Q: The target is DNA 3'-5' helicase II from Pseudomonas cavernicola, possibly just one domain of it, and the binder is a 121-residue nanobody.

Target sequence: MRVRLTDYRSLVHGEKPQIYHAPSLQAESEWLAAEIRTLQEEGFGLQDICVVARTNNLLKAYEKVLGEQGIETRWLSRQADDRSKGGVRLATMHRIKGLEFKCVFMVGINEGVVPLAMAVQSTEDPVEHRLLDLNERALLHVAATRAVRHLLISSHGIHSPYLSA

Starting nanobody: QVQLVESGGGLVQAGGSLRLSCAASGFTISRAQSWWYRQAPGKEREWVAAIGARRGETWYADSVKGRFTISRDNAKNTVYLQMNSLKPEDTAVYYCNVREPSPGRFREFYWGQGTQVTVSA

A model of the two together, with the target as the first chain:
């Protein structure tokens, strides 16, 4: 089964996700900051927003660049999230399973990152490779469905093949 | 069609002031988000200040809080950056950037060509 990200709708409004293909991480971070400021003006608190990436290393990069834009962040842990504390939540696609946020940014949806190259290139067996690819698509689908009101998707550099058509 | 023209830069001694202007044409600034960024030689572009589309809420980078003020004059279709107590580390090309959200798809940022600010010791 192939479900494309462009086919997702928010749970409440049925709106298509916004997709931004940035030329660089810096350009993507400027876009992220702009969208987060827009959401703040719409009445969302930072704790209503989760920035989701495929890997912890990528999230560390976004933590840095969002901080440079004056946006407080907070990593999600295995423990229950304390919504009385501010800051945009940072999570991997695995960590956000079973949670939901009013606004979700799926960031760094790049070639080699989604699907994660190491996860799908670990085998030369075509059947196993296809199963690993389906698992990566399912992970992306689960993360995308965590958004209640708004889903925003971005890449930097060469975007993920999963964003095509 | 959309053009942003920054002006007001120049050479100023430390402690001085400058006001930068960003005049828009082909675009209505009154309900747009606007930003100032700067780029010093050999460094990455850095965010300086932002003003929101609806209530005109403002945000500032820590390095400029209390010294810089972003504002908007809707009648002149212009965004300003008032820079006081300037320091040599404020030396950079300053860029104005604007955008308005659109339903379903994000509109691209519009950037100006920049204005040079040089702060001498």
């Amino acid at each position: 089964m192939r479900v494309r990200l462009t086919d997702y709708r928010s749970l409440v409004h049925g709106e298509k996700p916004q997709i931004y293909h940035a030329p660089s991480l810096q350009a993507e971070s400027e876009w992220l900051a702009a969208e987060i400021r827009t959401l703040q003006e719409e009445g969302f608190g930072l704790q209503d927003i989760c920035v989701v990436a495929r890997t912890n290393n990528l999230l560390k990069a976004y933590e840095k660049v969002l901080g440079e834009q004056g946006i407080e962040t907070r990593w999600l842990s295995r423990q229950a999230d304390d919504r009385s504390k501010g800051g945009v939540r940072l999570a991997t696609m695995h960590r956000i399973k079973g949670l939901e946020f009013k606004c979700v940014f799926m960031v760094g949806i790049n070639e080699g990152v989604v699907p994660l190259a190491m996860a799908v290139q670990s085998t030369e067996d075509p059947v196993e490779h296809r199963l690993l690819d389906l698992n990566e698509r399912a992970l992306l689908h689960v993360a995308a469905t965590r958004a209640v009101r708004h889903l925003l998707i971005s890449s930097h550099g060469i975007h993920s093949p999963y964003l095509s058509a | 069609q959309v053009q942003l023209v920054e002006s007001g830069g120049g050479l100023v001694q430390a402690g001085g002031s400058l006001r930068l202007s960003c005049a828009a044409s082909g675009f209505t600034i009154s309900r747009a988000q606007s930003w100032w960024y700067r780029q010093a030689p050999g460094k990455e572009r850095e965010w300086v200040a932002a003003i929101g589309a609806r209530r005109g809420e403002t945000w500032y980078a820590d390095s400029v809080k209390g010294r810089f003020t972003i504002s908007r004059d809707n009648a002149k279709n212009t965004v300003y950056l008032q820079m006081n107590s300037l320091k040599p580390e404020d030396t950079a090309v300053y860029y104005c950037n604007v955008r308005e959200p659109s339903p379903g798809r994000f509109r691209e940022f519009y950037w100006g060509q920049g204005t040079q600010v040089t702060v001498s010791a």

How does this design sit on the target?

A: All structures and binding outcomes here come from computation, not measurement. Numbering runs sequentially along each chain, without an antibody scheme.

The nanobody lies along the target helix bearing E30, W31, A34, E35, R37, T38 and E41. Its CDR1 and CDR3 loops cover the middle, while CDR2 meets the E41 end. The framework helps too: R45 forms a salt bridge with target E30, and W47 rests against target Q69 and G70.

Q: What happens with F to P at position 109, in the binder's CDR3?

A: Predicted binding is much weaker. F109 lies against target E30, W31 and A34, and with proline there is no reliable docked arrangement. Proline probably cannot cover the same surface, and it also constrains the backbone.

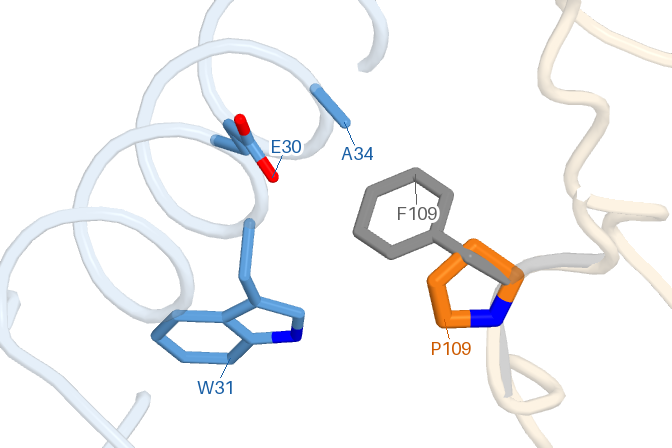
F to P at 109, overlaid on the earlier pose near target E30, W31 and A34, with the old side chain gray, the new one orange and target residues blue. The close-ups each come from a single predicted structure, whose polar contacts are dashed; some don't hold up in repeat predictions, and the text doesn't count them.

Q: And F to E at position 109?

A: This is computed to be strongly unfavorable, leaving the placement uncertain. Glutamate removes the ring that meets target W31 and A34, and its negative charge would likely be repelled by target E30.

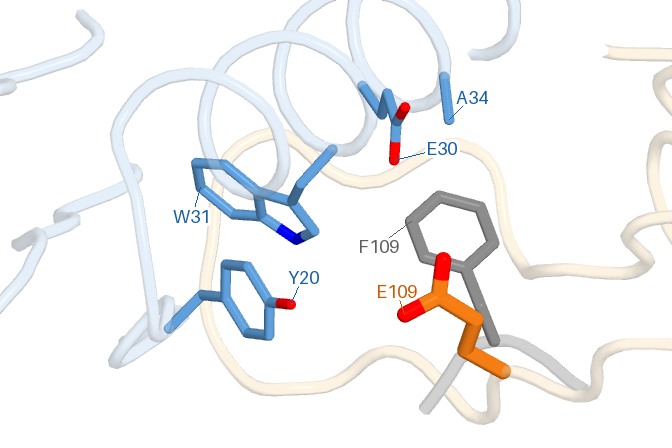
F to E at 109, overlaid on the earlier pose near target Y20, E30, W31 and A34.

Q: What about R to F at position 54, in CDR2?

A: The variant has far weaker predicted binding and no well-defined fit. R54 hydrogen-bonds to target E41 through its backbone, which phenylalanine could also do, so that contact does not explain the loss. Positive charge may matter near the acidic E41 and E42.

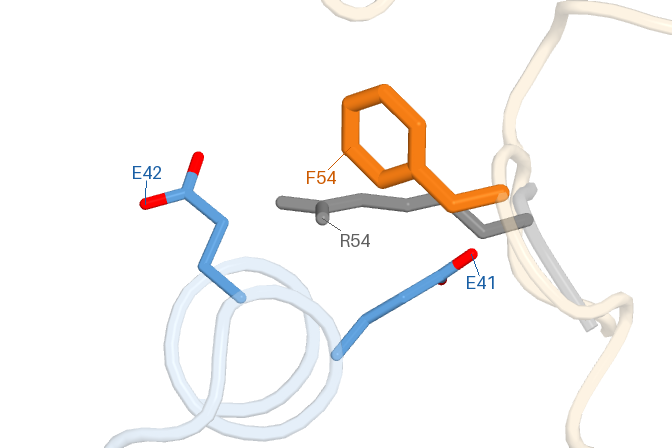
R to F at 54, with target E41 and E42.

Q: How does Q to W at position 33, in CDR1, fare?

A: It is computed to be highly unfavorable, and the docking becomes unreliable. Q33 hydrogen-bonds to target T38 and the backbone of A34. A bulky indole probably cannot reproduce those bonds so close to the helix.

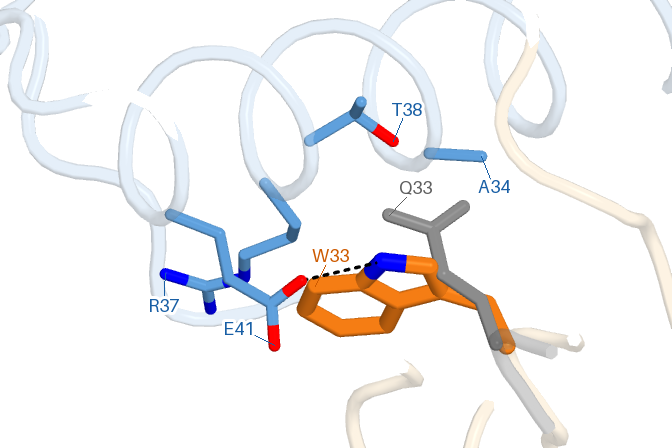
Q to W at 33, with target A34, R37, T38 and E41.

Q: What does G to I at position 52, in CDR2, do?

A: Predicted binding becomes much weaker. G52 only grazes target E41, and the isoleucine variant finds no convincing position. A branched, nonpolar side chain may crowd the glutamate while offering it no hydrogen bond.

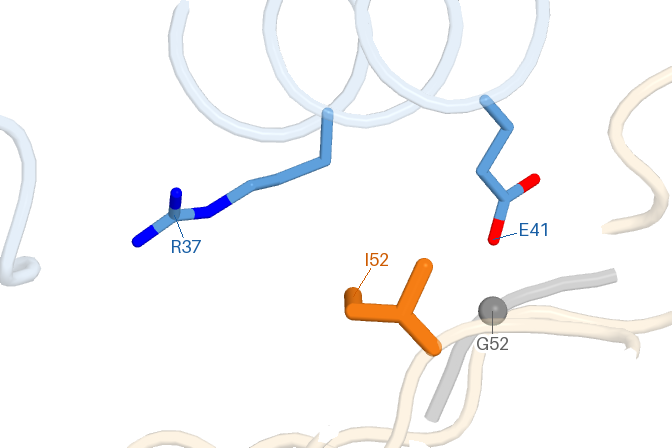
G to I at 52, with target R37 and E41.

Q: And R to F at position 99, in CDR3?

A: The change is computed to be very unfavorable, with no settled binding geometry. R99 lies against target A34 and forms a salt bridge with E35. Phenylalanine might supply packing, but it cannot pair with that charge.

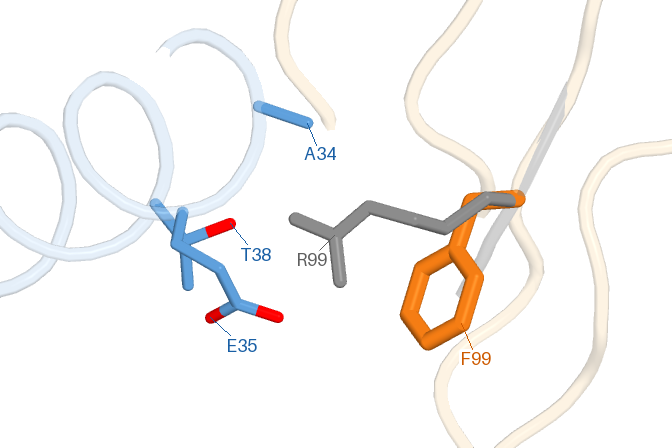
R to F at 99, overlaid on the earlier pose near target A34, E35 and T38.

Q: What about F to D at position 109?

A: Predicted binding is far weaker and the placement is uncertain. Like glutamate, aspartate gives up the ring's packing on target E30, W31 and A34, and would bring an acid close to another acid.

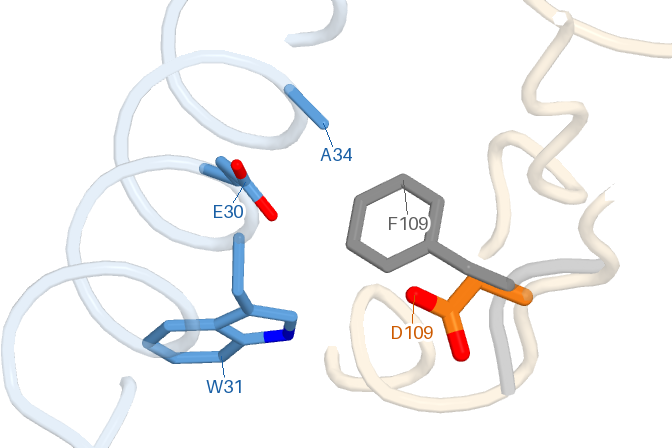
F to D at 109, overlaid on the earlier pose near target E30, W31 and A34.

Q: How does A to S at position 50, in CDR2, turn out?

A: Predicted binding is stronger, and this variant becomes the current lead. Neither alanine nor serine touches the target consistently, but contacts shift elsewhere. Binder R55 gains hydrogen bonds with target E41. Binder Y37 loses its packing on E30, R45 loses its links to Q26 and E30, and E44 approaches the like-charged target E68. This mixed picture does not explain the gain, which may be indirect.

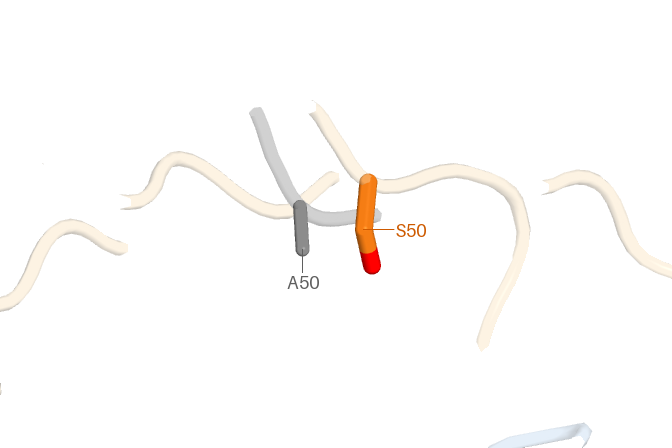
A to S at 50, with no target residue close enough to draw.

Q: On that lead, what about G to N at position 52 together with R to W at position 99?

A: The pair is computed to be strongly unfavorable, and no dependable complex emerges. Asparagine adds bulk where glycine skims target E41, while tryptophan removes the charge that pairs with E35. That echoes phenylalanine at 99, but the two effects cannot be separated here.

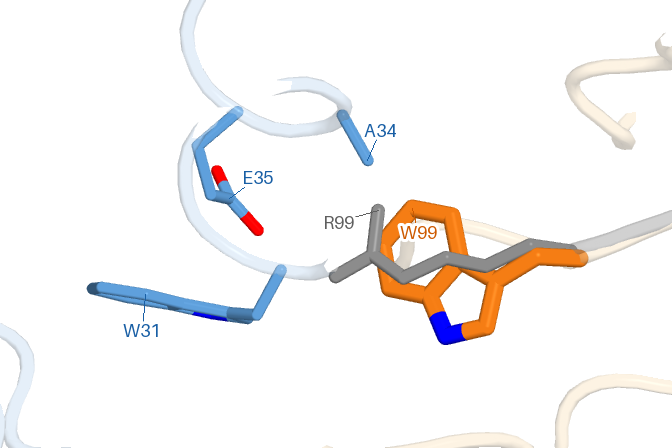
R to W at 99, overlaid on the earlier pose near target W31, A34 and E35.

Q: And F to L at position 109?

A: Much weaker binding is predicted, without a clear docking position. In the current lead, F109 rests on target E30. Leucine is also hydrophobic, which suggests that the ring's size or flat shape matters.

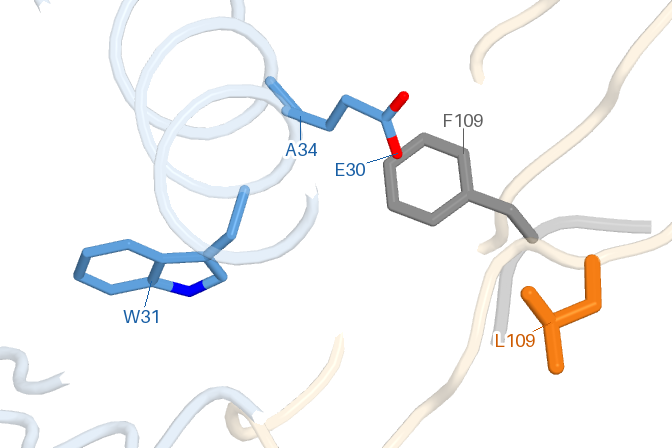
F to L at 109, overlaid on the earlier pose near target E30, W31 and A34.

Q: What happens with G to S at position 52?

A: It is computed to be favorable and joins S50 in the current lead. Where glycine hardly reaches target E41, serine sits against it and forms a hydrogen bond. A small hydroxyl side chain seems to suit a spot that isoleucine does not.

Elsewhere, binder R45 regains its salt bridge with E30, W47 meets E68, and R54 bonds to the E41 backbone. Binder E44 is no longer close to E68, though G56 and E57 lose their backbone bonds to E41.

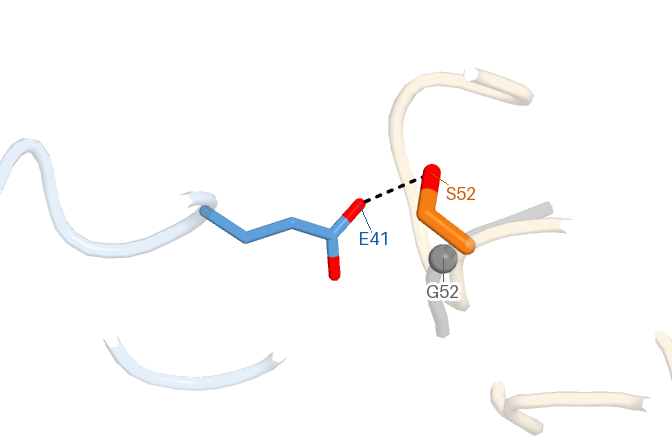
G to S at 52, with target E41.

Q: What about R to I at position 99 with P to L at position 101, both in CDR3?

A: Together they make predicted binding far weaker, and the fit becomes doubtful. R99 pairs with target E35, and P101 rests on T38. Isoleucine cannot form the salt bridge, and leucine may reshape the loop, so either or both could be responsible.

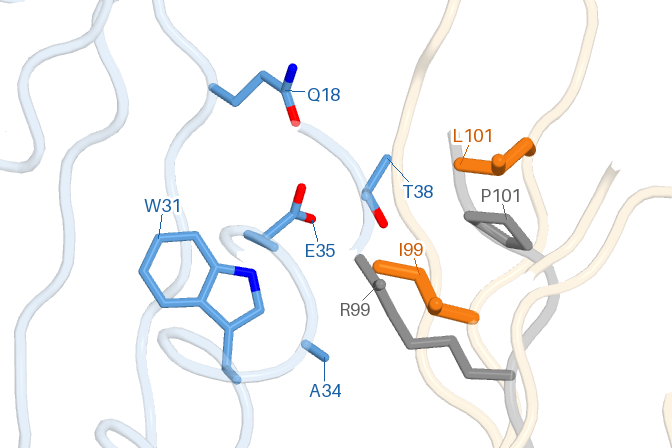
R to I at 99 and P to L at 101, with target Q18, W31, A34, E35 and T38.

Q: And P to I at position 103 with G to R at position 104, also in CDR3?

A: This variant has stronger predicted binding and becomes the current lead. P103 touches target T38 and E42, whereas I103 nestles against T38, L39 and H150 and makes a backbone hydrogen bond to Q18, on a target strand. G104 only brushes Q18, but R104 lies against E15, in a target loop, and forms a salt bridge with it. Binder S102 also gains a backbone bond to Q18.

Hydrophobic packing, charge pairing and backbone bonding could all contribute, so neither change can be credited alone.

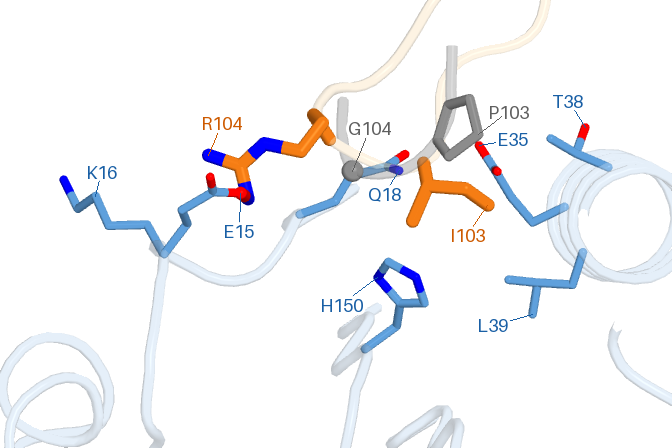
P to I at 103 and G to R at 104, with target E15, K16, Q18, E35, T38, L39 and H150.

Q: How does Q to E at position 33 fare?

A: It is computed to be very unfavorable, with no trustworthy placement. Glutamine bonds to target T38 and the A34 backbone. Glutamate is similar in size, but it lacks the amide's hydrogen-bond donor and adds negative charge against an acidic helix. As with tryptophan, losing the amide is a plausible cause.

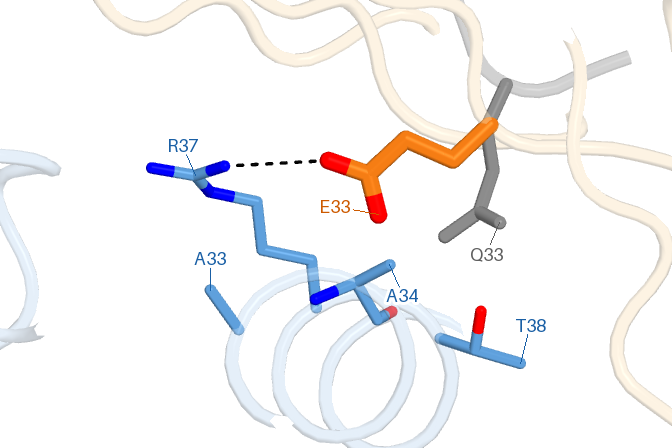
Q to E at 33, with target A33, A34, R37 and T38.

Q: What about R to K at position 54?

A: Predicted binding is essentially unchanged, so the current lead keeps arginine. Lysine retains the packing and its own backbone bond to target E41, but loses the bond to E41's backbone and the salt bridge with E42. Set beside phenylalanine, this suggests that a flexible, positive side chain matters more than those particular contacts.

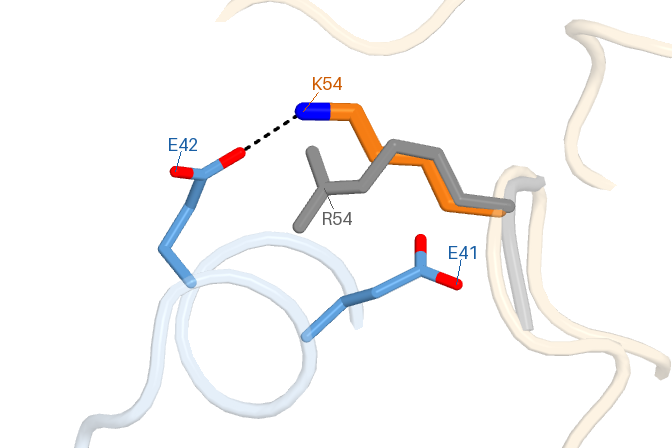
R to K at 54, with target E41 and E42.

Q: And R to K at position 54 combined with F to P at position 106, in CDR3?

A: The pair is computed to be about neutral, and neither change is carried forward. Here K54 keeps the salt bridge with target E42, while again lacking the bond to E41's backbone. F106 packs against target Y20 and W31 and bonds to Q18 through its backbone. Proline loses that bond and the W31 contact, resting on Q18 and Y20 instead. Since lysine alone makes little difference, proline appears tolerated.

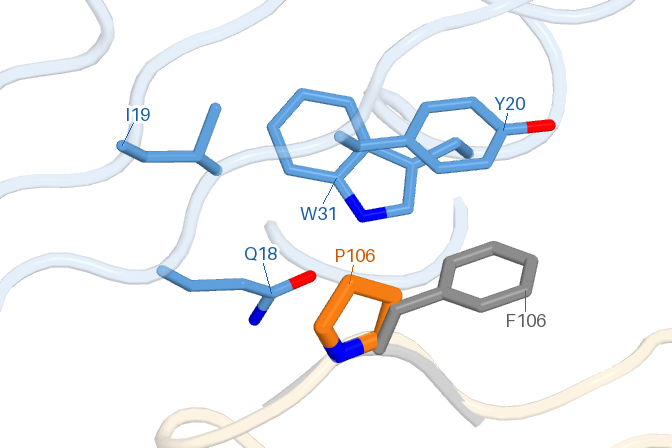
F to P at 106, with target Q18, I19, Y20 and W31.

Q: Which design is best overall?

A: The one with A to S at 50, G to S at 52, P to I at 103 and G to R at 104. Its predicted binding is far stronger than the starting design's, and its interface is modelled with confidence.

Final nanobody: QVQLVESGGGLVQAGGSLRLSCAASGFTISRAQSWWYRQAPGKEREWVASISARRGETWYADSVKGRFTISRDNAKNTVYLQMNSLKPEDTAVYYCNVREPSIRRFREFYWGQGTQVTVSA

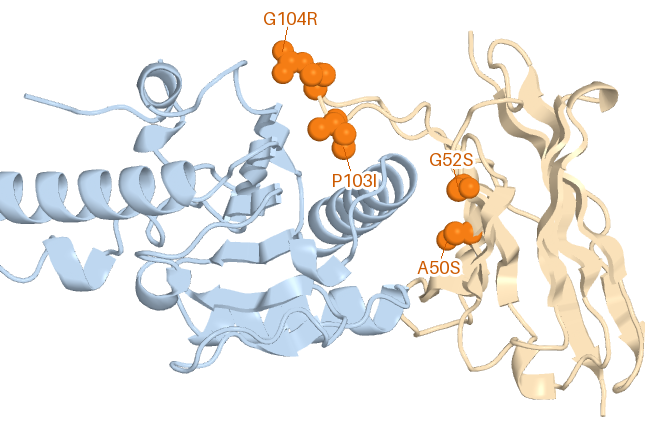
The whole final complex, with the target pale blue, the binder pale orange and side chains that differ from the start as orange spheres.

Q: What does this target want from a binder?

A: The predictions favor a close fit along its acidic helix: glutamine at binder position 33 for target A34 and T38, arginine at 99 for E35, and phenylalanine at 109 for W31 and A34. Around target E41 and E42, they favor a small hydroxyl at 52 and arginine or lysine at 54. Serine at 50 helps for unclear reasons. Hydrophobic I103 and positive R104, favored as a pair, extend the interface to target L39, H150 and E15.

They disfavor acids at 33 or 109, proline or leucine at 109, bulky nonpolar side chains at 33 or 52, and trading the positive charge at 54 or 99 for a hydrophobic group.